Designing a nanobody against a LytTR family regulator

The target is a LytTR family transcriptional regulator from Bacteroidota, possibly a single domain of it: MEESPNNTLKPIVLKTSVGFIFYDYIEVIMCCADGNNTIVFTTLKESSVKILHRISYIEKKYQNEKFLRCHKSYMINLVYLEKLLVKTHQAQLKGGYTVPLSNDCWRKLRNLTETSI

The starting nanobody, numbered sequentially along its chain: QVQLVETGGGLVQTGGSLRLSCKASGRTGGIYATGWFRQAPGKERDFVAKIQVLTGITTYADSVKGRFTISRDNASNMVYLLMNNLKPEDTAVYYCAALLNVYGWLDRPEDASYWGQGTQVTVSS

Every structure and effect on binding here is a computer prediction, not a measurement.

Relative to the starting design, L100N and Y103K together strengthen the predicted association with the target. Both sit in CDR3. Lys103 keeps the tyrosine's packing on the target's Val79 and its hydrogen bond to the Leu81 backbone, and now packs against Leu81 too. Asn100 grazes the target's Ser116, where leucine had no steady contact. Neither change can be credited alone, and both carry forward into the current lead.

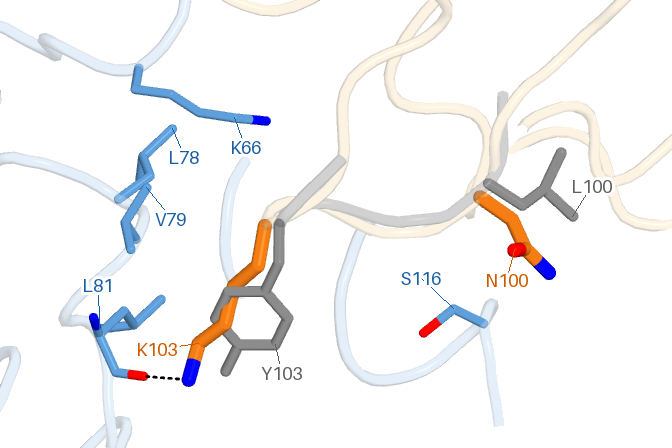
L100N and Y103K near the target's Val79, Leu81 and Ser116, with old side chains gray, new ones orange and target residues blue. In every panel, a dashed line is a polar contact in that particular model; some don't hold up in repeat predictions, and the text doesn't count them.

The G56D mutant, in CDR2, is predicted to bind more tightly than the current lead. Neither glycine nor aspartate touches the target steadily, so the effect may be indirect: the binder's nearby Val53 now packs on the target's Leu112. Asp56 stays.

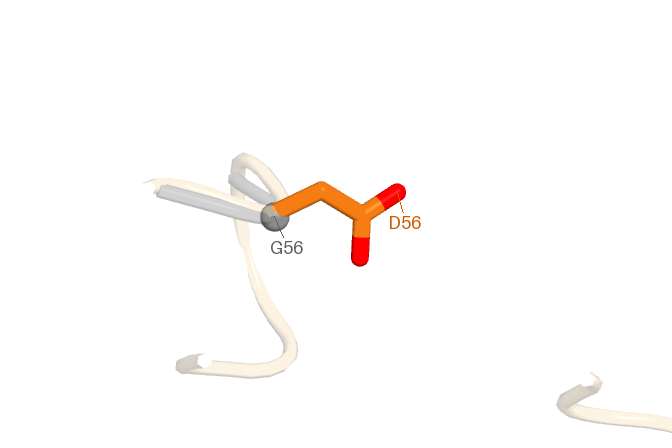
G56D, with no target residue close enough to draw.

With T55W, the modelled binder appears to hold the target far less tightly. Thr55 in CDR2 only brushes Phe67 and Leu68 on a target strand, while tryptophan packs on Leu68. The contacts don't explain the drop, though the large ring may be hard to accommodate.

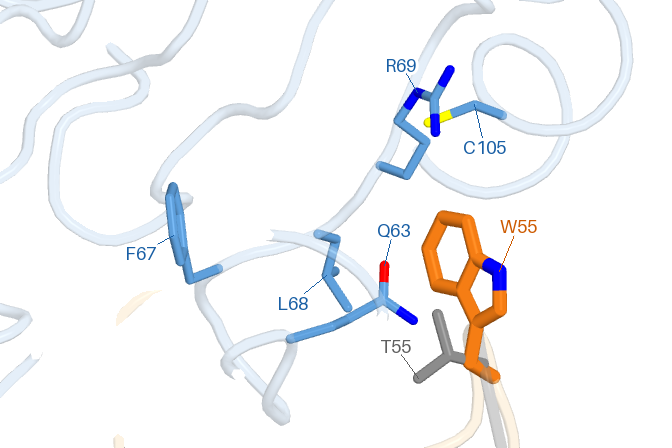
T55W beside the target's Phe67 and Leu68.

If we introduce V102A in CDR3, we see looser predicted binding. The backbone hydrogen bond to the target's Lys66 survives, but alanine no longer reaches the target's Leu78. The binder's Val53 and Trp105 also lose packing. Valine's branched, nonpolar side chain probably helps seat the loop.

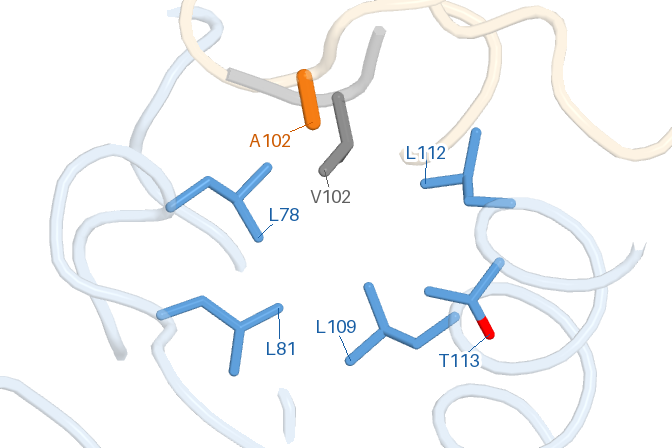
V102A near the target's Leu78, Leu81 and Leu109.

Applied to the current lead, K103L strongly disfavors binding in the model. Leucine still packs on the target's Val79 but loses both the packing and the hydrogen bond at Leu81. Lysine and the original tyrosine each have a polar tip that can bond to that backbone. Leucine has none, which likely accounts for the cost.

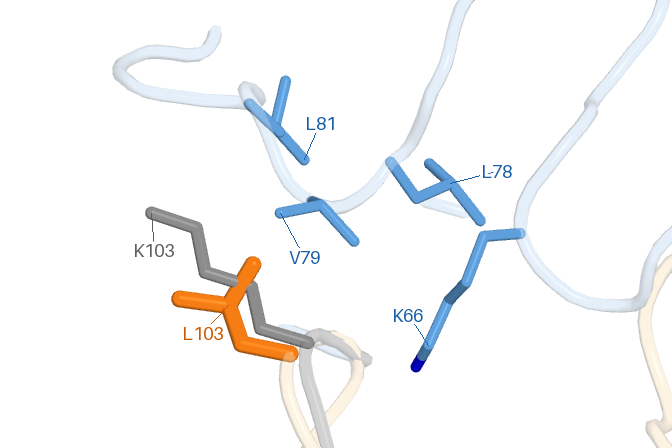
K103L beside the target's Val79 and Leu81.

Next is L54F in CDR2, and the predicted hold on the target is far looser. Leu54 packs on the target's Leu68, Lys108 and Leu112, and phenylalanine adds Leu78 and Leu109. But the binder's Val53, Ile57 and Trp105 each lose a contact, suggesting that the ring suits this greasy patch chemically yet pushes the rest of the interface out of place.

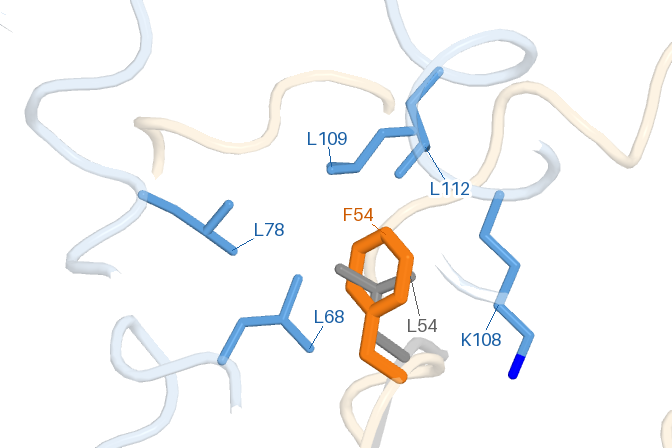
L54F among the target's Leu68, Leu78, Lys108, Leu109 and Leu112.

Relative to the current lead, Q52N leaves the predicted association about the same. Gln52 in CDR2 packs on the target's Glu65 and hydrogen bonds to its backbone; the shorter asparagine also packs there and bonds to the side chain instead. The binder's Thr55 gains packing while Val53 and Trp105 lose some. Either amide seems to serve, and Gln52 remains.

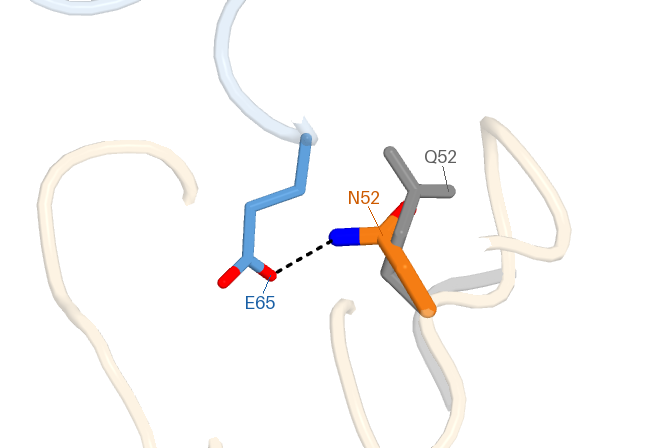
Q52N beside the target's Glu65.

The V53F mutant is expected to bind about as tightly as the current lead. Valine packs on the target's Leu112, whereas phenylalanine finds no steady partner, and the binder's Thr59 picks up the target's Asn6. The valine's contact looks dispensable, but the change is not kept.

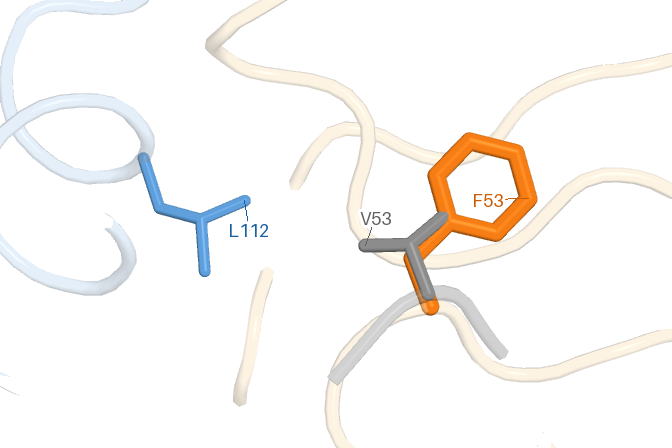
V53F near the target's Leu112.

With G104A in CDR3, the modelled binder appears to hold on about as tightly. Both residues hydrogen bond to the target's Lys66 through their backbone, which an added methyl need not disturb. The binder's Trp105 gains a hydrogen bond to the target's Glu65 without evident benefit, and Gly104 stays.

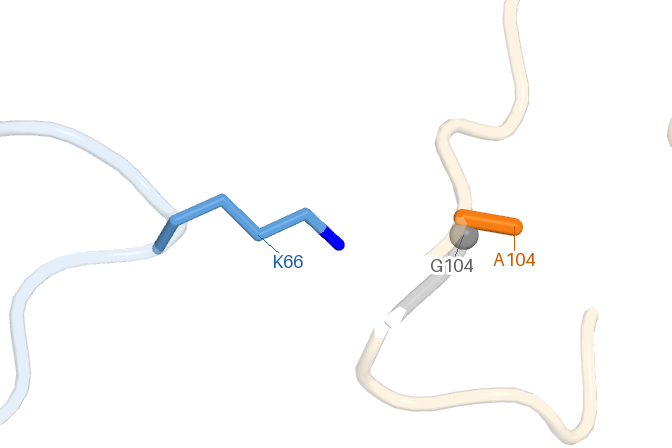
G104A beside the target's Lys66.

If we introduce V102G, predicted binding is far looser, and the model cannot place the binder with any confidence. Glycine removes the side chain that packed on the target's Leu78 and makes the backbone more flexible. Alongside the milder loss with alanine, this suggests that the less side chain remains here, the less securely CDR3 sits.

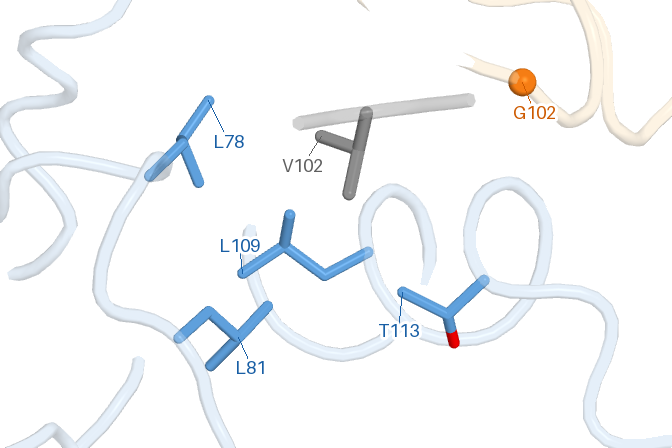
V102G laid onto the earlier design's pose, near the target's Leu78 and Leu81.

Applied to the current lead, I57L is roughly neutral for predicted binding. Both side chains pack from CDR2 against the target's loop of Gln63, Asn64 and Glu65. They are the same size, and their branching seems to matter little. The change is set aside.

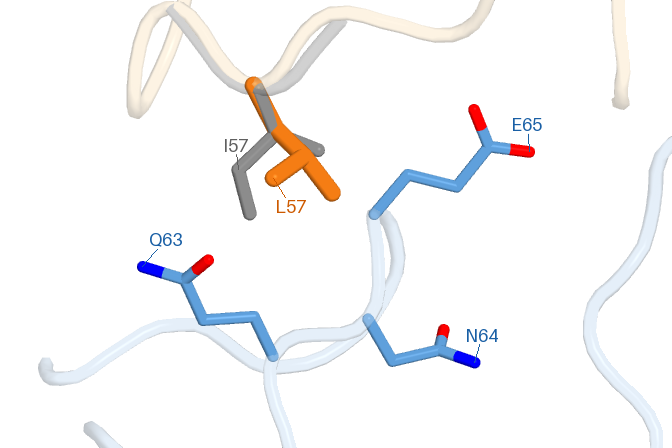
I57L against the target's Gln63, Asn64 and Glu65.

The change W105I, in CDR3, loosens the predicted hold. Tryptophan spans the target's Tyr25, Glu65, Lys66 and Val79, while isoleucine reaches only Glu65 and Lys66. The binder's Lys103 also stops packing on the target's Leu81. A smaller nonpolar group apparently cannot cover the same ground as the broad ring.

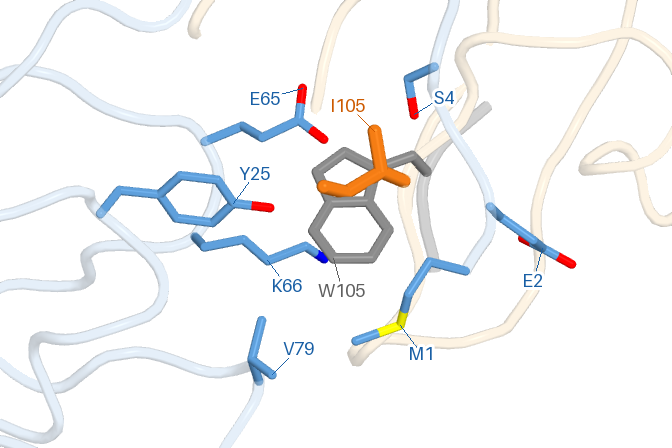
W105I near the target's Tyr25, Glu65, Lys66 and Val79.

Relative to the current lead, W105R greatly weakens the predicted association. Arginine forms a salt bridge with the target's Glu65 but gives up the packing on Tyr25, Lys66 and Val79, and the binder's Phe47, Val53 and Asp107 lose contacts too. As with isoleucine, the missing ring is the likely problem, and a charge pair does not make up for it.

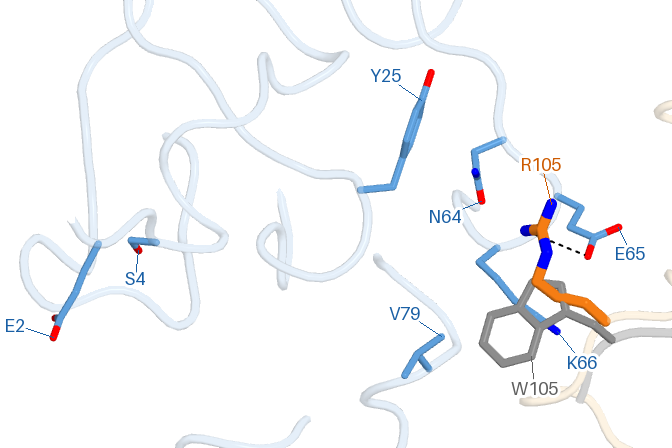
W105R near the target's Tyr25, Glu65, Lys66 and Val79.

The N100R mutant is predicted to bind less tightly than the current lead. Asn100 has no steady contact in that design, and arginine merely skims the target's Leu112 and Glu114, forming no salt bridge. The binder's Trp105 gains a hydrogen bond to the target's Glu65, so the contacts leave the decline unexplained.

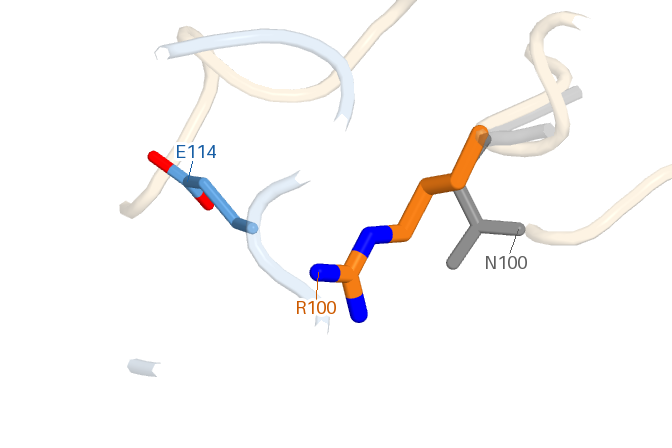
N100R near the target's Glu114.

With I57F, the modelled binder appears to grip the target more tightly. Phenylalanine meets the same target residues as isoleucine: Gln63, Asn64 and Glu65. Since leucine made little difference, the wider, flat ring may lie better against this loop. Elsewhere, the binder's Leu54 gains the target's Leu78, while Phe47, Lys103 and Trp105 shed some packing. Phe57 joins the current lead.

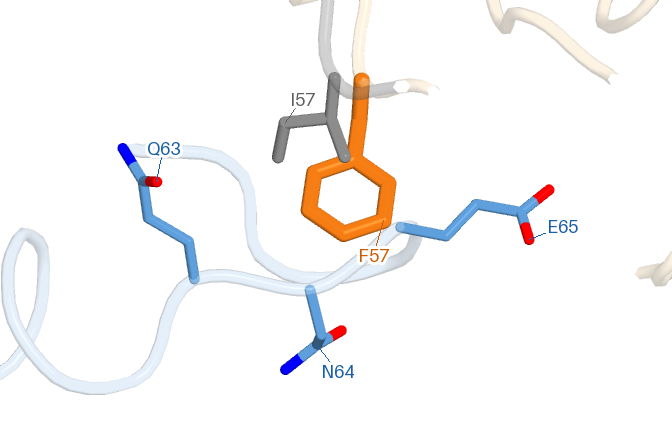
I57F against the target's Gln63, Asn64 and Glu65.

If we introduce Y32S in CDR1, we see far looser predicted binding. Tyr32 hydrogen bonds to the target's Lys66 and to the backbone of Glu65. Serine also carries a hydroxyl but seems too short to deliver it, and only grazes the target's Leu112. The binder's Gln52 loses its own bond to the Glu65 backbone; Thr55 makes one instead, without rescuing the mutant.

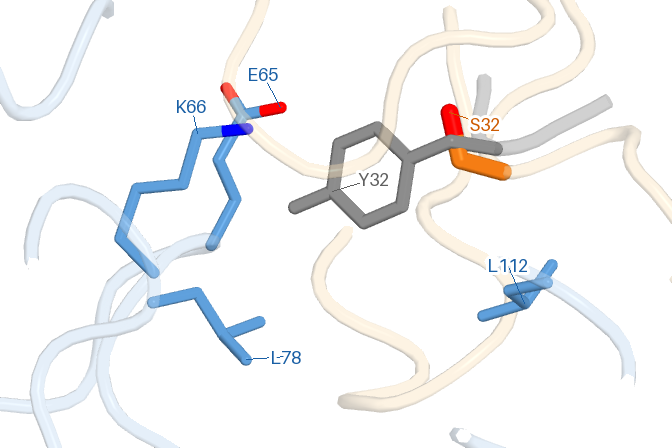
Y32S near the target's Glu65, Lys66 and Leu112.

Applied together to the current lead, Y32T and K103D strongly disfavor predicted binding, leaving no reliable placement on the target. Threonine probably falls short of the target's Glu65 and Lys66, and aspartate lacks lysine's reach and donor group for the target's Leu81 backbone. Either change, or both, could be responsible.

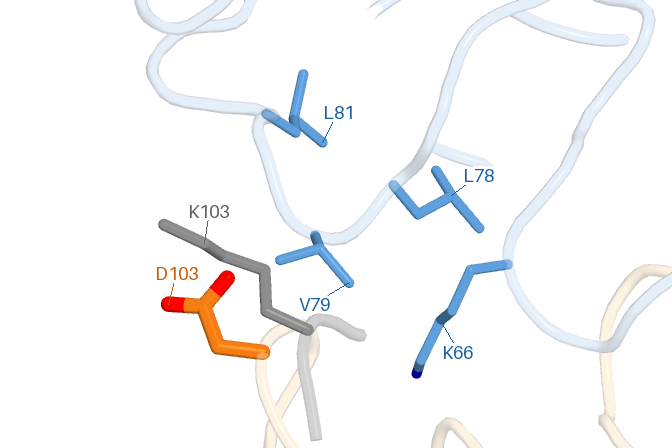
K103D laid onto the earlier design's pose, near the target's Val79 and Leu81.

The changes G30I and Y32H, both in CDR1, make the predicted hold far looser. Ile30 brushes the target's Asn111 as well as the Leu112 that glycine grazed. His32 packs on Leu112 but makes neither of tyrosine's hydrogen bonds, and the binder's Gln52, Val53 and Leu54 lose contacts while others form. This resembles the serine result, though the two changes cannot be separated.

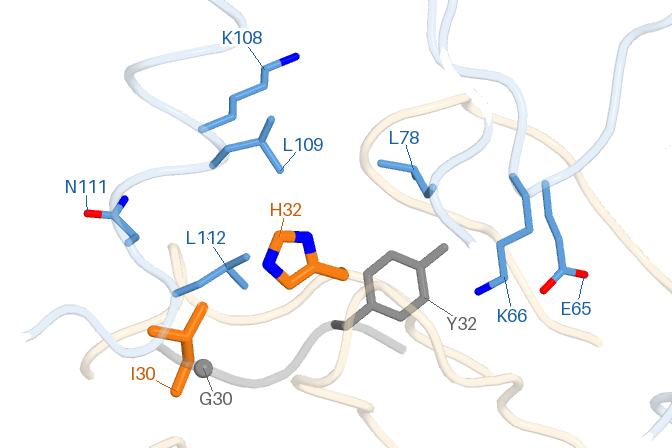
G30I and Y32H near the target's Glu65, Lys66, Asn111 and Leu112.

The best design overall carries G56D, I57F, L100N and Y103K. It is predicted to bind far better than the start, with a confidently modelled interface: QVQLVETGGGLVQTGGSLRLSCKASGRTGGIYATGWFRQAPGKERDFVAKIQVLTDFTTYADSVKGRFTISRDNASNMVYLLMNNLKPEDTAVYYCAALNNVKGWLDRPEDASYWGQGTQVTVSS

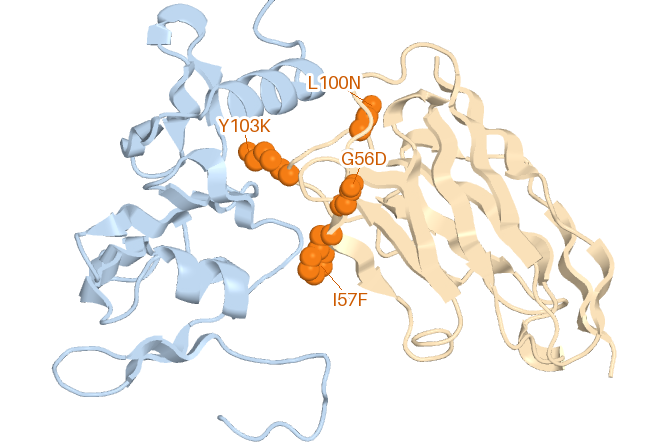
The whole final complex, with the target pale blue, the binder pale orange and side chains that differ from the start as orange spheres.

The predictions favor a binder that surrounds the target's Glu65 and Lys66 with polar partners. On the binder, these are the long reach of Tyr32, an amide at 52, the backbone of residues 102 and 104, and Lys50, whose salt bridge to Glu65 was never varied. Position 103 does best with a long hydrogen bond donor aimed at the target's Leu81 backbone.

Around those bonds, the model prefers packing of the right size. That means the binder's Leu54 in the leucine-rich patch around the target's Leu68 and Leu112, Val102 on the target's Leu78, Phe57 along the target's Gln63 to Glu65, and Trp105 across the target's Lys66 and Val79. Asp56 helps without a steady contact of its own.

The predictions argue against bulky rings at binder positions 54 and 55, smaller side chains at 32, 102 and 105, a purely nonpolar residue at 103, and arginine at 100 or 105. A new contact seems to be worth little if it unsettles the ones already there.